Mutating a nanobody against a PqqD family protein

The target was a PqqD family protein from a Bacteroidales bacterium: MTSIFNPDTIFQRQKEVVFTFLDHEIMLLNPQTGQYYSFNKVGAYIWELLAKPTSYNELIVSLQAKFDVEKEKCETDTKKFLTLLLDKHLIEIA

The starting nanobody, numbered sequentially along its chain, was: QVQLQESGGGLVQPGGSLRLSCAASGTISSSYEVGWYRQAPGKERELVASIYTFNFLEYAESVEGRFTISRDNVKNTLYLQMNSLKPEDTAMYYCRDNDDESWGQGTQVTVSS

Co-folded model of the target and the binder:
């Protein structure tokens, strides 16, 4: 059974999600579920990185380069966030 | 062990506003998934708003633009600001800590002329 968070796992946006950036934050609508979402600047940055298919490892490297964050916390929070995005059908595994 | 107590409900006219509070006891430093749910008579309990990692906010479509969820980590308190209230918002409102699977006892919101 393949873990969804191994370094090579590739994530990408669901194409049907409508979104807009607002001052480093983001607002999203999933028209399939009718749910609205927003993220702070960290979540918005992850969304920007996923404009193209991006591996888990690339996300972690990019986040650590962009933000002053401890690696272990970065991985913990990013895994939770990606799991939420998958559960809400905002992203998919490529 | 987290104990949750909602307050701030009441009777309000359509178009009015209320601010619900949820005071939490127990472990305050946790940044857990927390949210507000509601249950109208004869209906199932439904999500109203939740707050997650990276200030990931989720709102039901029926309340988007009218309700705002927020958290004060110093006071260990979760809030729901409810504006432009409608009769359809009448329900018992519950806060929940999803990691601990804890519920409060609820606070009644009634929107009626």
């Amino acid at each position: 059974m393949t873990s969804i968070f191994n370094p090579d796992t590739i994530f990408q946006r669901q194409k049907e999600v409508v979104f807009t950036f607002l001052d480093h934050e983001i607002m999203l609508l999933n028209p399939q579920t009718g749910q609205y979402y927003s993220f702070n600047k960290v979540g918005a940055y992850i969304w920007e990185l996923l404009a193209k298919p991006t591996s888990y490892n690339e996300l972690i490297v990019s986040l650590q380069a962009k933000f002053d964050v401890e690696k272990e916390k970065c991985e913990t929070d990013t895994k939770k966030f990606l799991t939420l995005l998958l559960d809400k059908h905002l992203i998919e595994i490529a | 062990q987290v104990q949750l107590q909602e307050s701030g409900g009441g009777l309000v006219q359509p178009g009015g506003s209320l601010r619900l509070s949820c005071a939490a006891s127990g472990t305050i430093s946790s940044s857990y998934e927390v949210g507000w749910y509601r249950q109208a008579p004869g209906k199932e309990r439904e999500l109203v708003a939740s707050i997650y990692t990276f200030n990931f906010l989720e709102y039901a479509e029926s309340v988007e633009g009218r309700f705002t969820i927020s958290r004060d980590n110093v006071k260990n308190t979760l809030y729901l600001q409810m504006n432009s209230l409608k009769p359809e918002d009448t329900a018992m409102y519950y806060c929940r800590d999803n990691d601990d699977e804890s519920w409060g006892q609820g606070t009644q919101v009634t929107v009626s002329s």

All structures and binding changes here were predicted by computation, not observed in experiments.

The first step made Y52→F/F54→N in the binder's CDR2. Y52 had rested against target L84, while F54 had hydrogen-bonded to target N40 through its backbone and nestled among V42, G43, I46, D77 and F81. In the prediction, the pair seemed not to matter for binding, and the starting design remained the incumbent. N54 only grazed the target, but binder F52 and F56 reached target K88, so gains may have offset losses.

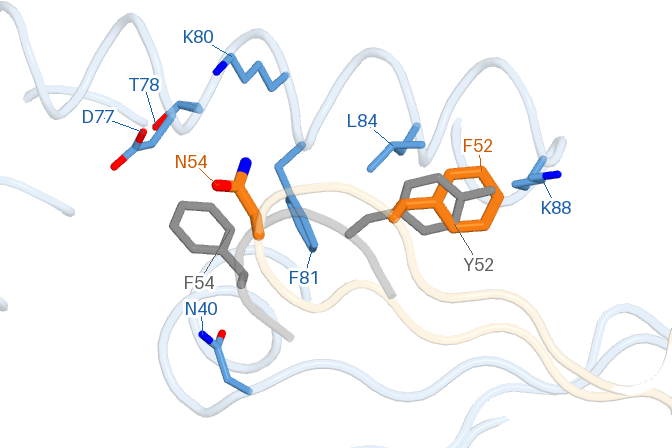
Y52→F/F54→N near target N40, F81, L84 and K88, with old side chains gray, new ones orange and target residues blue. These views use one predicted model apiece and draw its polar contacts as dashes; the text goes by what most predictions agree on, which may be fewer bonds.

Next came T53→V/F54→Y, replacing a threonine that touched target D77 and the ring beside target F81. According to the prediction, the binder became better at holding the target, and this variant became the incumbent. V53 extended its contacts to target K80 and F81, and Y54 added a hydrogen bond to target T78. Either the more hydrophobic valine or the new hydroxyl could have been responsible.

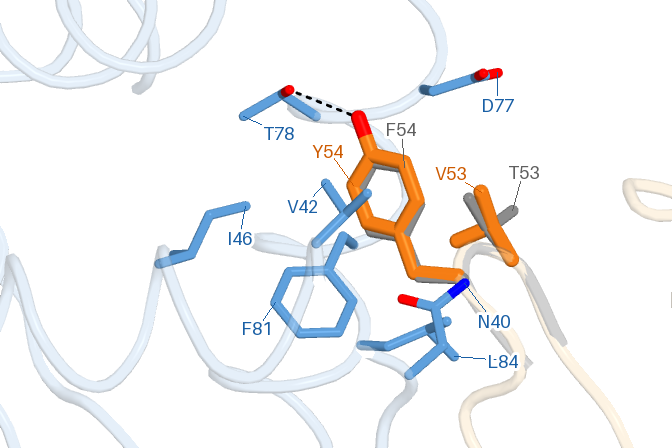
T53→V/F54→Y near target N40, V42, D77, T78 and F81.

E33→D/V53→T shortened a CDR1 glutamate that had only brushed target K80 and removed the valine lying against target D77, K80 and F81. The pair weakened predicted binding and was dropped. D33 formed a salt bridge with target K80, but T53 touched only D77. The lost hydrophobic contact may have outweighed the exposed charge pair.

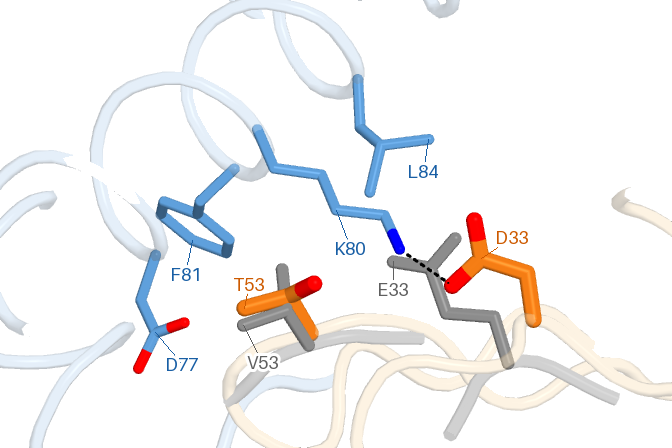
E33→D/V53→T near target D77, K80 and F81.

F56→H/L57→A altered a ring surrounded by target Y37, F39, F81, L84, L85 and L90, and a leucine whose backbone paired with target S38. This binder was a far weaker predicted hit than the incumbent. It could not be placed reliably on the target, so no contacts explained the loss, though a polar histidine may have suited those oily surroundings poorly.

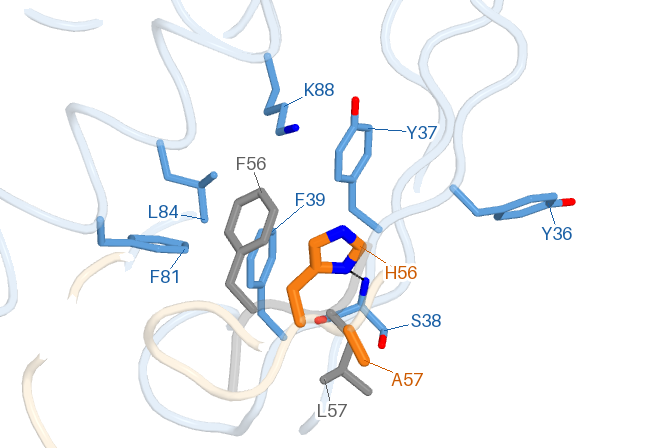
F56→H/L57→A near target Y37, S38, F39, F81 and L84.

Y52→H/E58→K changed the tyrosine against target L84 and a glutamate that lay against target Y37 and formed a salt bridge with K88. Predicted affinity was far lower, and no dependable binding arrangement emerged. Putting a positive charge opposite target K88 was a plausible cause, although the histidine could also have contributed.

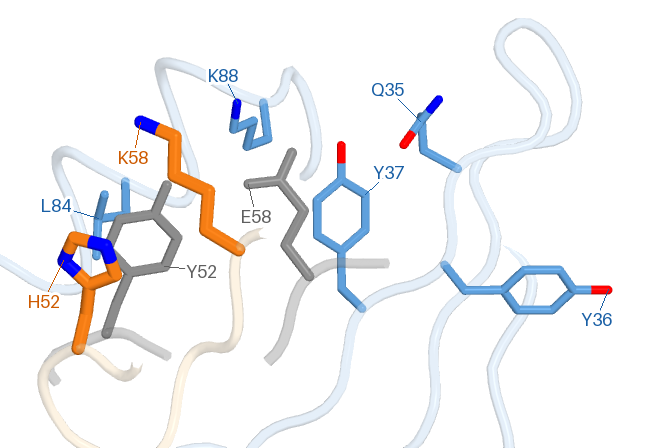
Y52→H/E58→K near target Y37, L84 and K88.

Y54→I/F56→Q replaced both rings that flanked target F81, including the one hydrogen-bonded to target T78. The variant was predicted to engage the target much less strongly than the incumbent did. Its position on the target was uncertain. A branched isoleucine might have fitted badly, or glutamine's amide might have lacked polar partners.

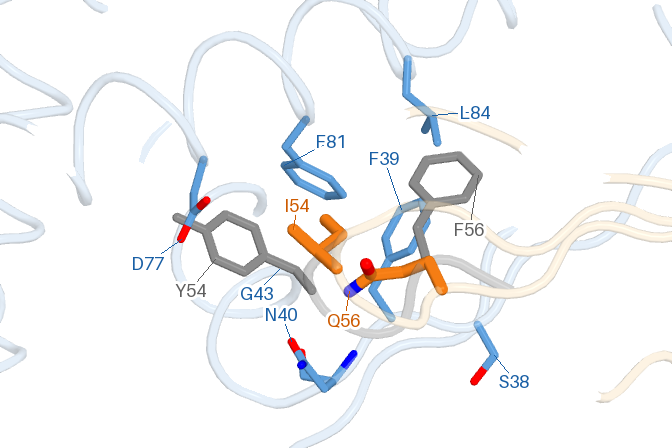
Y54→I/F56→Q near target F39, N40, D77, F81 and L84.

F56→A alone removed the ring from the hydrophobic patch around target F39, F81 and L84. In the model, this seemed to help binding, and the variant became the incumbent. A56 touched only target F39, but binder Y54 gained a hydrogen bond to the backbone of target T78, and binder E58 gained one to target Y37. A small nonpolar residue perhaps let its neighbors settle better, which the larger, polar histidine and glutamine may not have allowed.

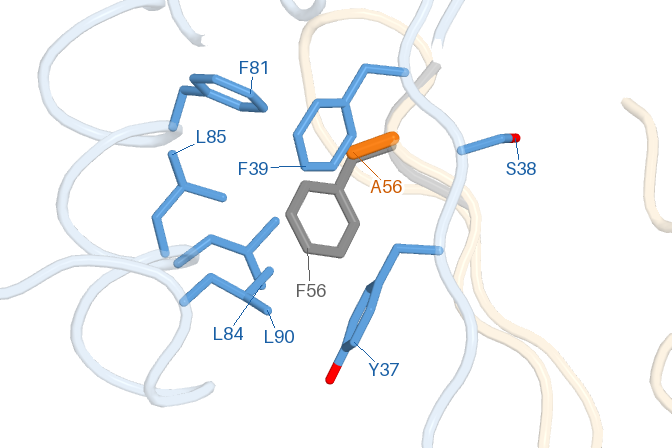
F56→A near target Y37, F39, F81, L84, L85 and L90.

Y54→N exchanged the tyrosine that bonded to target N40 and T78 and lay among V42, I46, D77 and F81. According to the prediction, the binder became far worse at holding the target, and it found no reliable placement. Asparagine had been tolerated alongside Y52→F when binder F56 was still present. With that ring gone, hydrophobic contact from position 54 may have become essential.

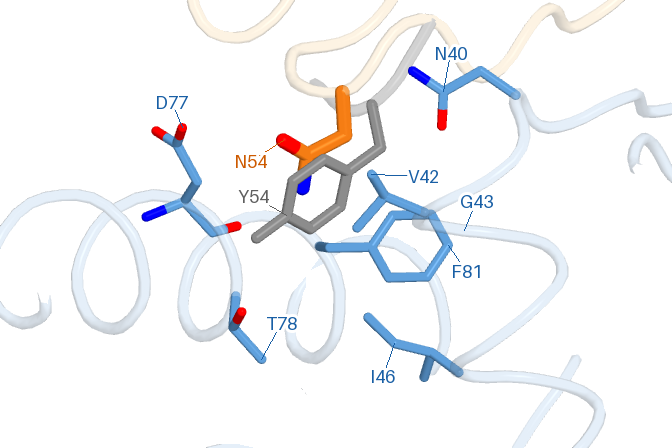
Y54→N, laid onto the earlier design's pose, near target N40, V42, T78 and F81.

S30→D/Y54→F changed a CDR1 serine with no lasting target contact and removed the hydroxyl bonded to target T78. The effect was to weaken predicted binding. D30 also made no lasting contact, while F54 kept much the same packing without the bonds to target T78. Their loss was the likelier cause, though the added charge could not be excluded.

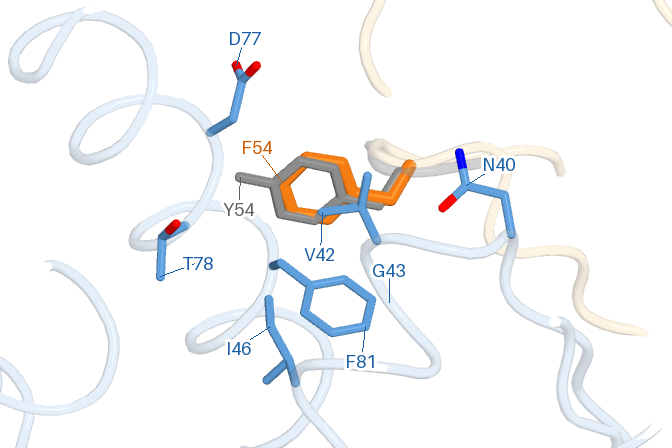
Y54→F near target N40, V42, I46, T78 and F81.

L57→F enlarged the residue whose backbone paired with target S38. The resulting binder was a far weaker predicted hit than the incumbent. The backbone hydrogen bond survived, so the contacts did not explain the drop.

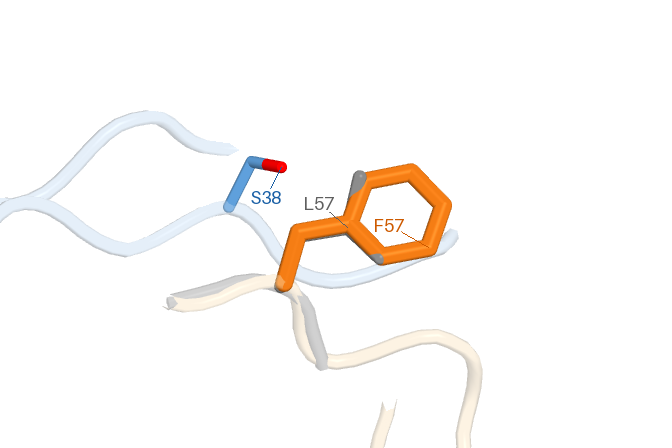
L57→F beside target S38.

Y52→T replaced the ring resting on target L84 with a short side chain. Predicted affinity fell far below the incumbent's. T52 only skimmed target K80 and L84, and binder Y32 lost its contact with K80, although binder S31 gained a backbone hydrogen bond to it. Threonine was probably too short to cover this face of the helix.

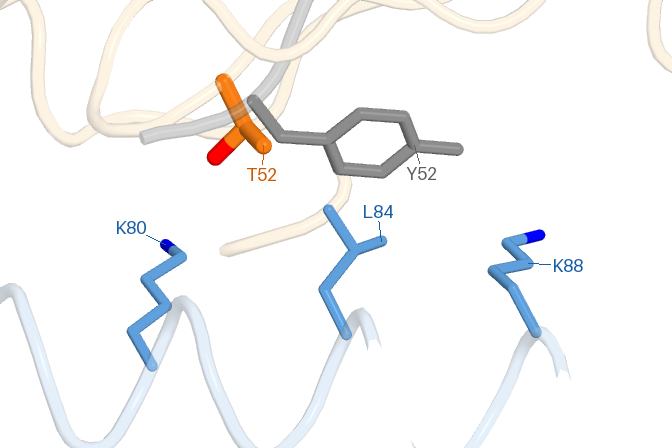
Y52→T near target K80, L84 and K88.

Y52→F/Y54→F removed the hydroxyls from the rings against target L84 and T78. This variant was predicted to engage the target much less strongly than the incumbent did. Both rings kept their packing, but the bonds to target T78 disappeared. That loss may have contributed, yet the contacts did not show why the drop exceeded the one with S30→D/Y54→F.

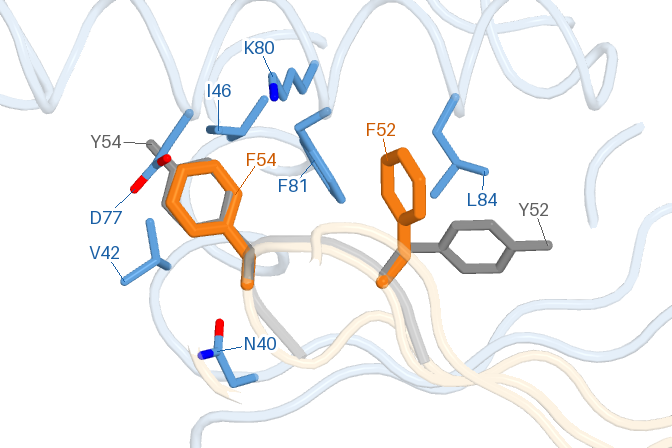
Y52→F/Y54→F near target N40, V42, F81 and L84.

Y54→L/N55→D replaced the tyrosine bonded to target N40 and T78 and an asparagine that had leaned against target N40. The pair seemed to help predicted binding, and this variant became the incumbent. L54 gave up target T78 and I46 but kept a backbone hydrogen bond to N40 and contact with V42, D77 and F81, while D55 only brushed target S38 and N40. Binder Y52 now hydrogen-bonded to target K88, and binder L57 lay against target S38. A slight reseating may have repaid the lost bonds, but neither mutation could be credited alone.

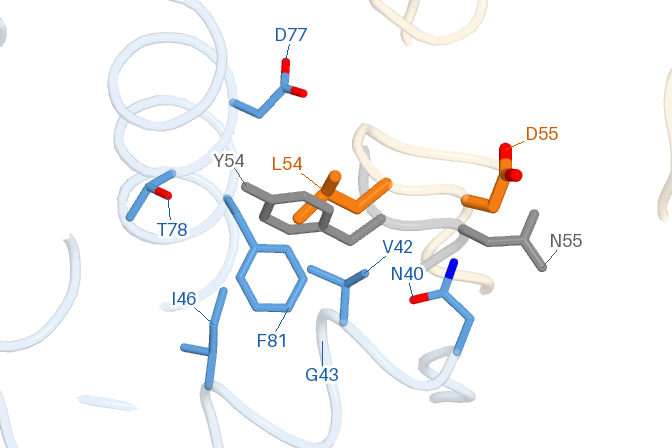
Y54→L/N55→D near target N40, V42, D77, T78 and F81.

V34→M changed a binder CDR1 residue that made no sustained contact with the target. It left predicted binding about as it was and was not carried forward. M34 also stayed clear of the target, which probably explained the lack of effect, although binder Y52 lost its packing with target K88 and binder E58 with target Q35.

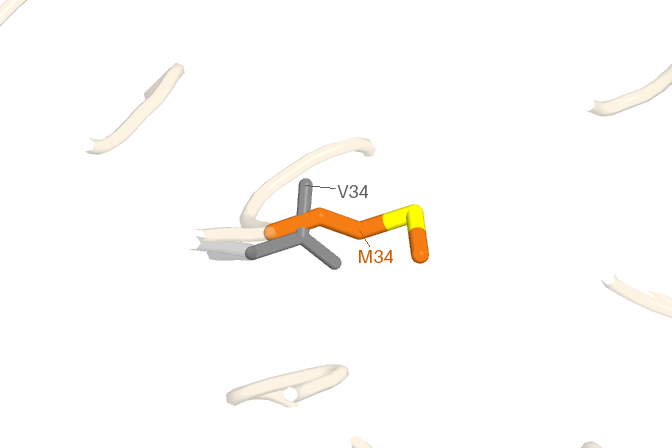
V34→M, with no target residue close enough to be drawn.

L54→M/D55→F replaced the leucine against target V42, D77 and F81 and the aspartate lightly touching target S38 and N40. This binder was a far weaker predicted hit than the incumbent, with no trustworthy placement. A bulky ring may have crowded that polar edge, or flexible methionine may have fitted less well than leucine.

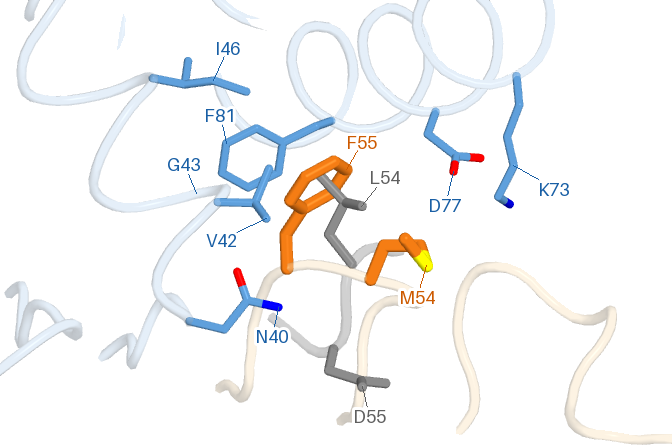
L54→M/D55→F near target N40, V42, D77 and F81.

L57→F was then tried on the current incumbent, where the leucine both paired with the backbone of target S38 and lay against it. Predicted affinity was lower. F57 kept the hydrogen bond but lost the packing. Together with the earlier step, this suggested that a rigid ring suited the position less well than leucine.

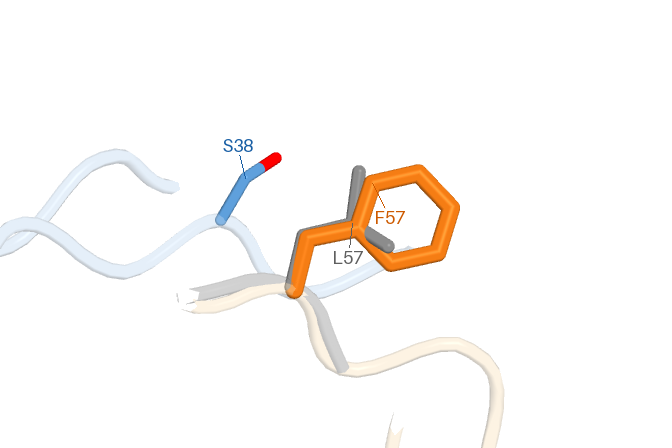
L57→F in the later design, beside target S38.

The best design carried T53→V/F54→L/N55→D/F56→A and was predicted to bind far better than the start, with a confidently modelled interface: QVQLQESGGGLVQPGGSLRLSCAASGTISSSYEVGWYRQAPGKERELVASIYVLDALEYAESVEGRFTISRDNVKNTLYLQMNSLKPEDTAMYYCRDNDDESWGQGTQVTVSS

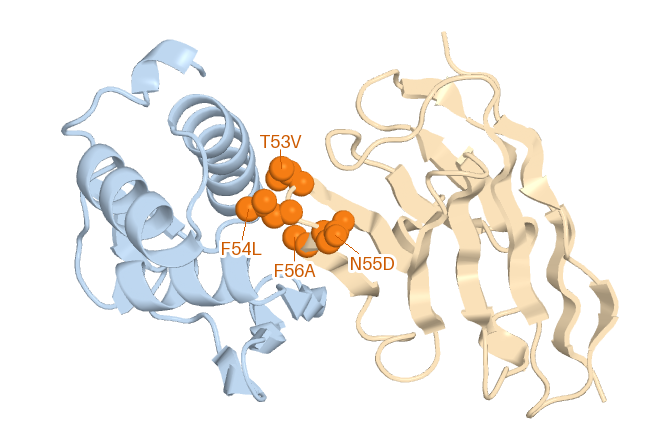
The final complex, with the target pale blue, the binder pale orange and the side chains that differ from the start as orange spheres.

Overall, the predictions favored a binder that ran along the target's strand and covered the neighboring helices. Binder L57, Y59 and framework E61 paired through their backbones with target S38, Y36 and G34, while binder E58 supplied a negative charge for target K88 and hydrogen bonds to Q35 and Y37. Against the helices, the favored binder residues were tyrosine at 52 for target L84 and K88, valine at 53 for K80 and F81, and leucine or tyrosine at 54 for V42 and F81. Small side chains did well next to these, with aspartate or asparagine at 55 and alanine at 56.

The predictions argued against threonine at binder position 52, phenylalanine at 57, and asparagine at 54 once the ring at 56 was gone. Lysine at 58, a ring at 55 and polar residues at 56 also looked worth avoiding, though each was tested only alongside another mutation.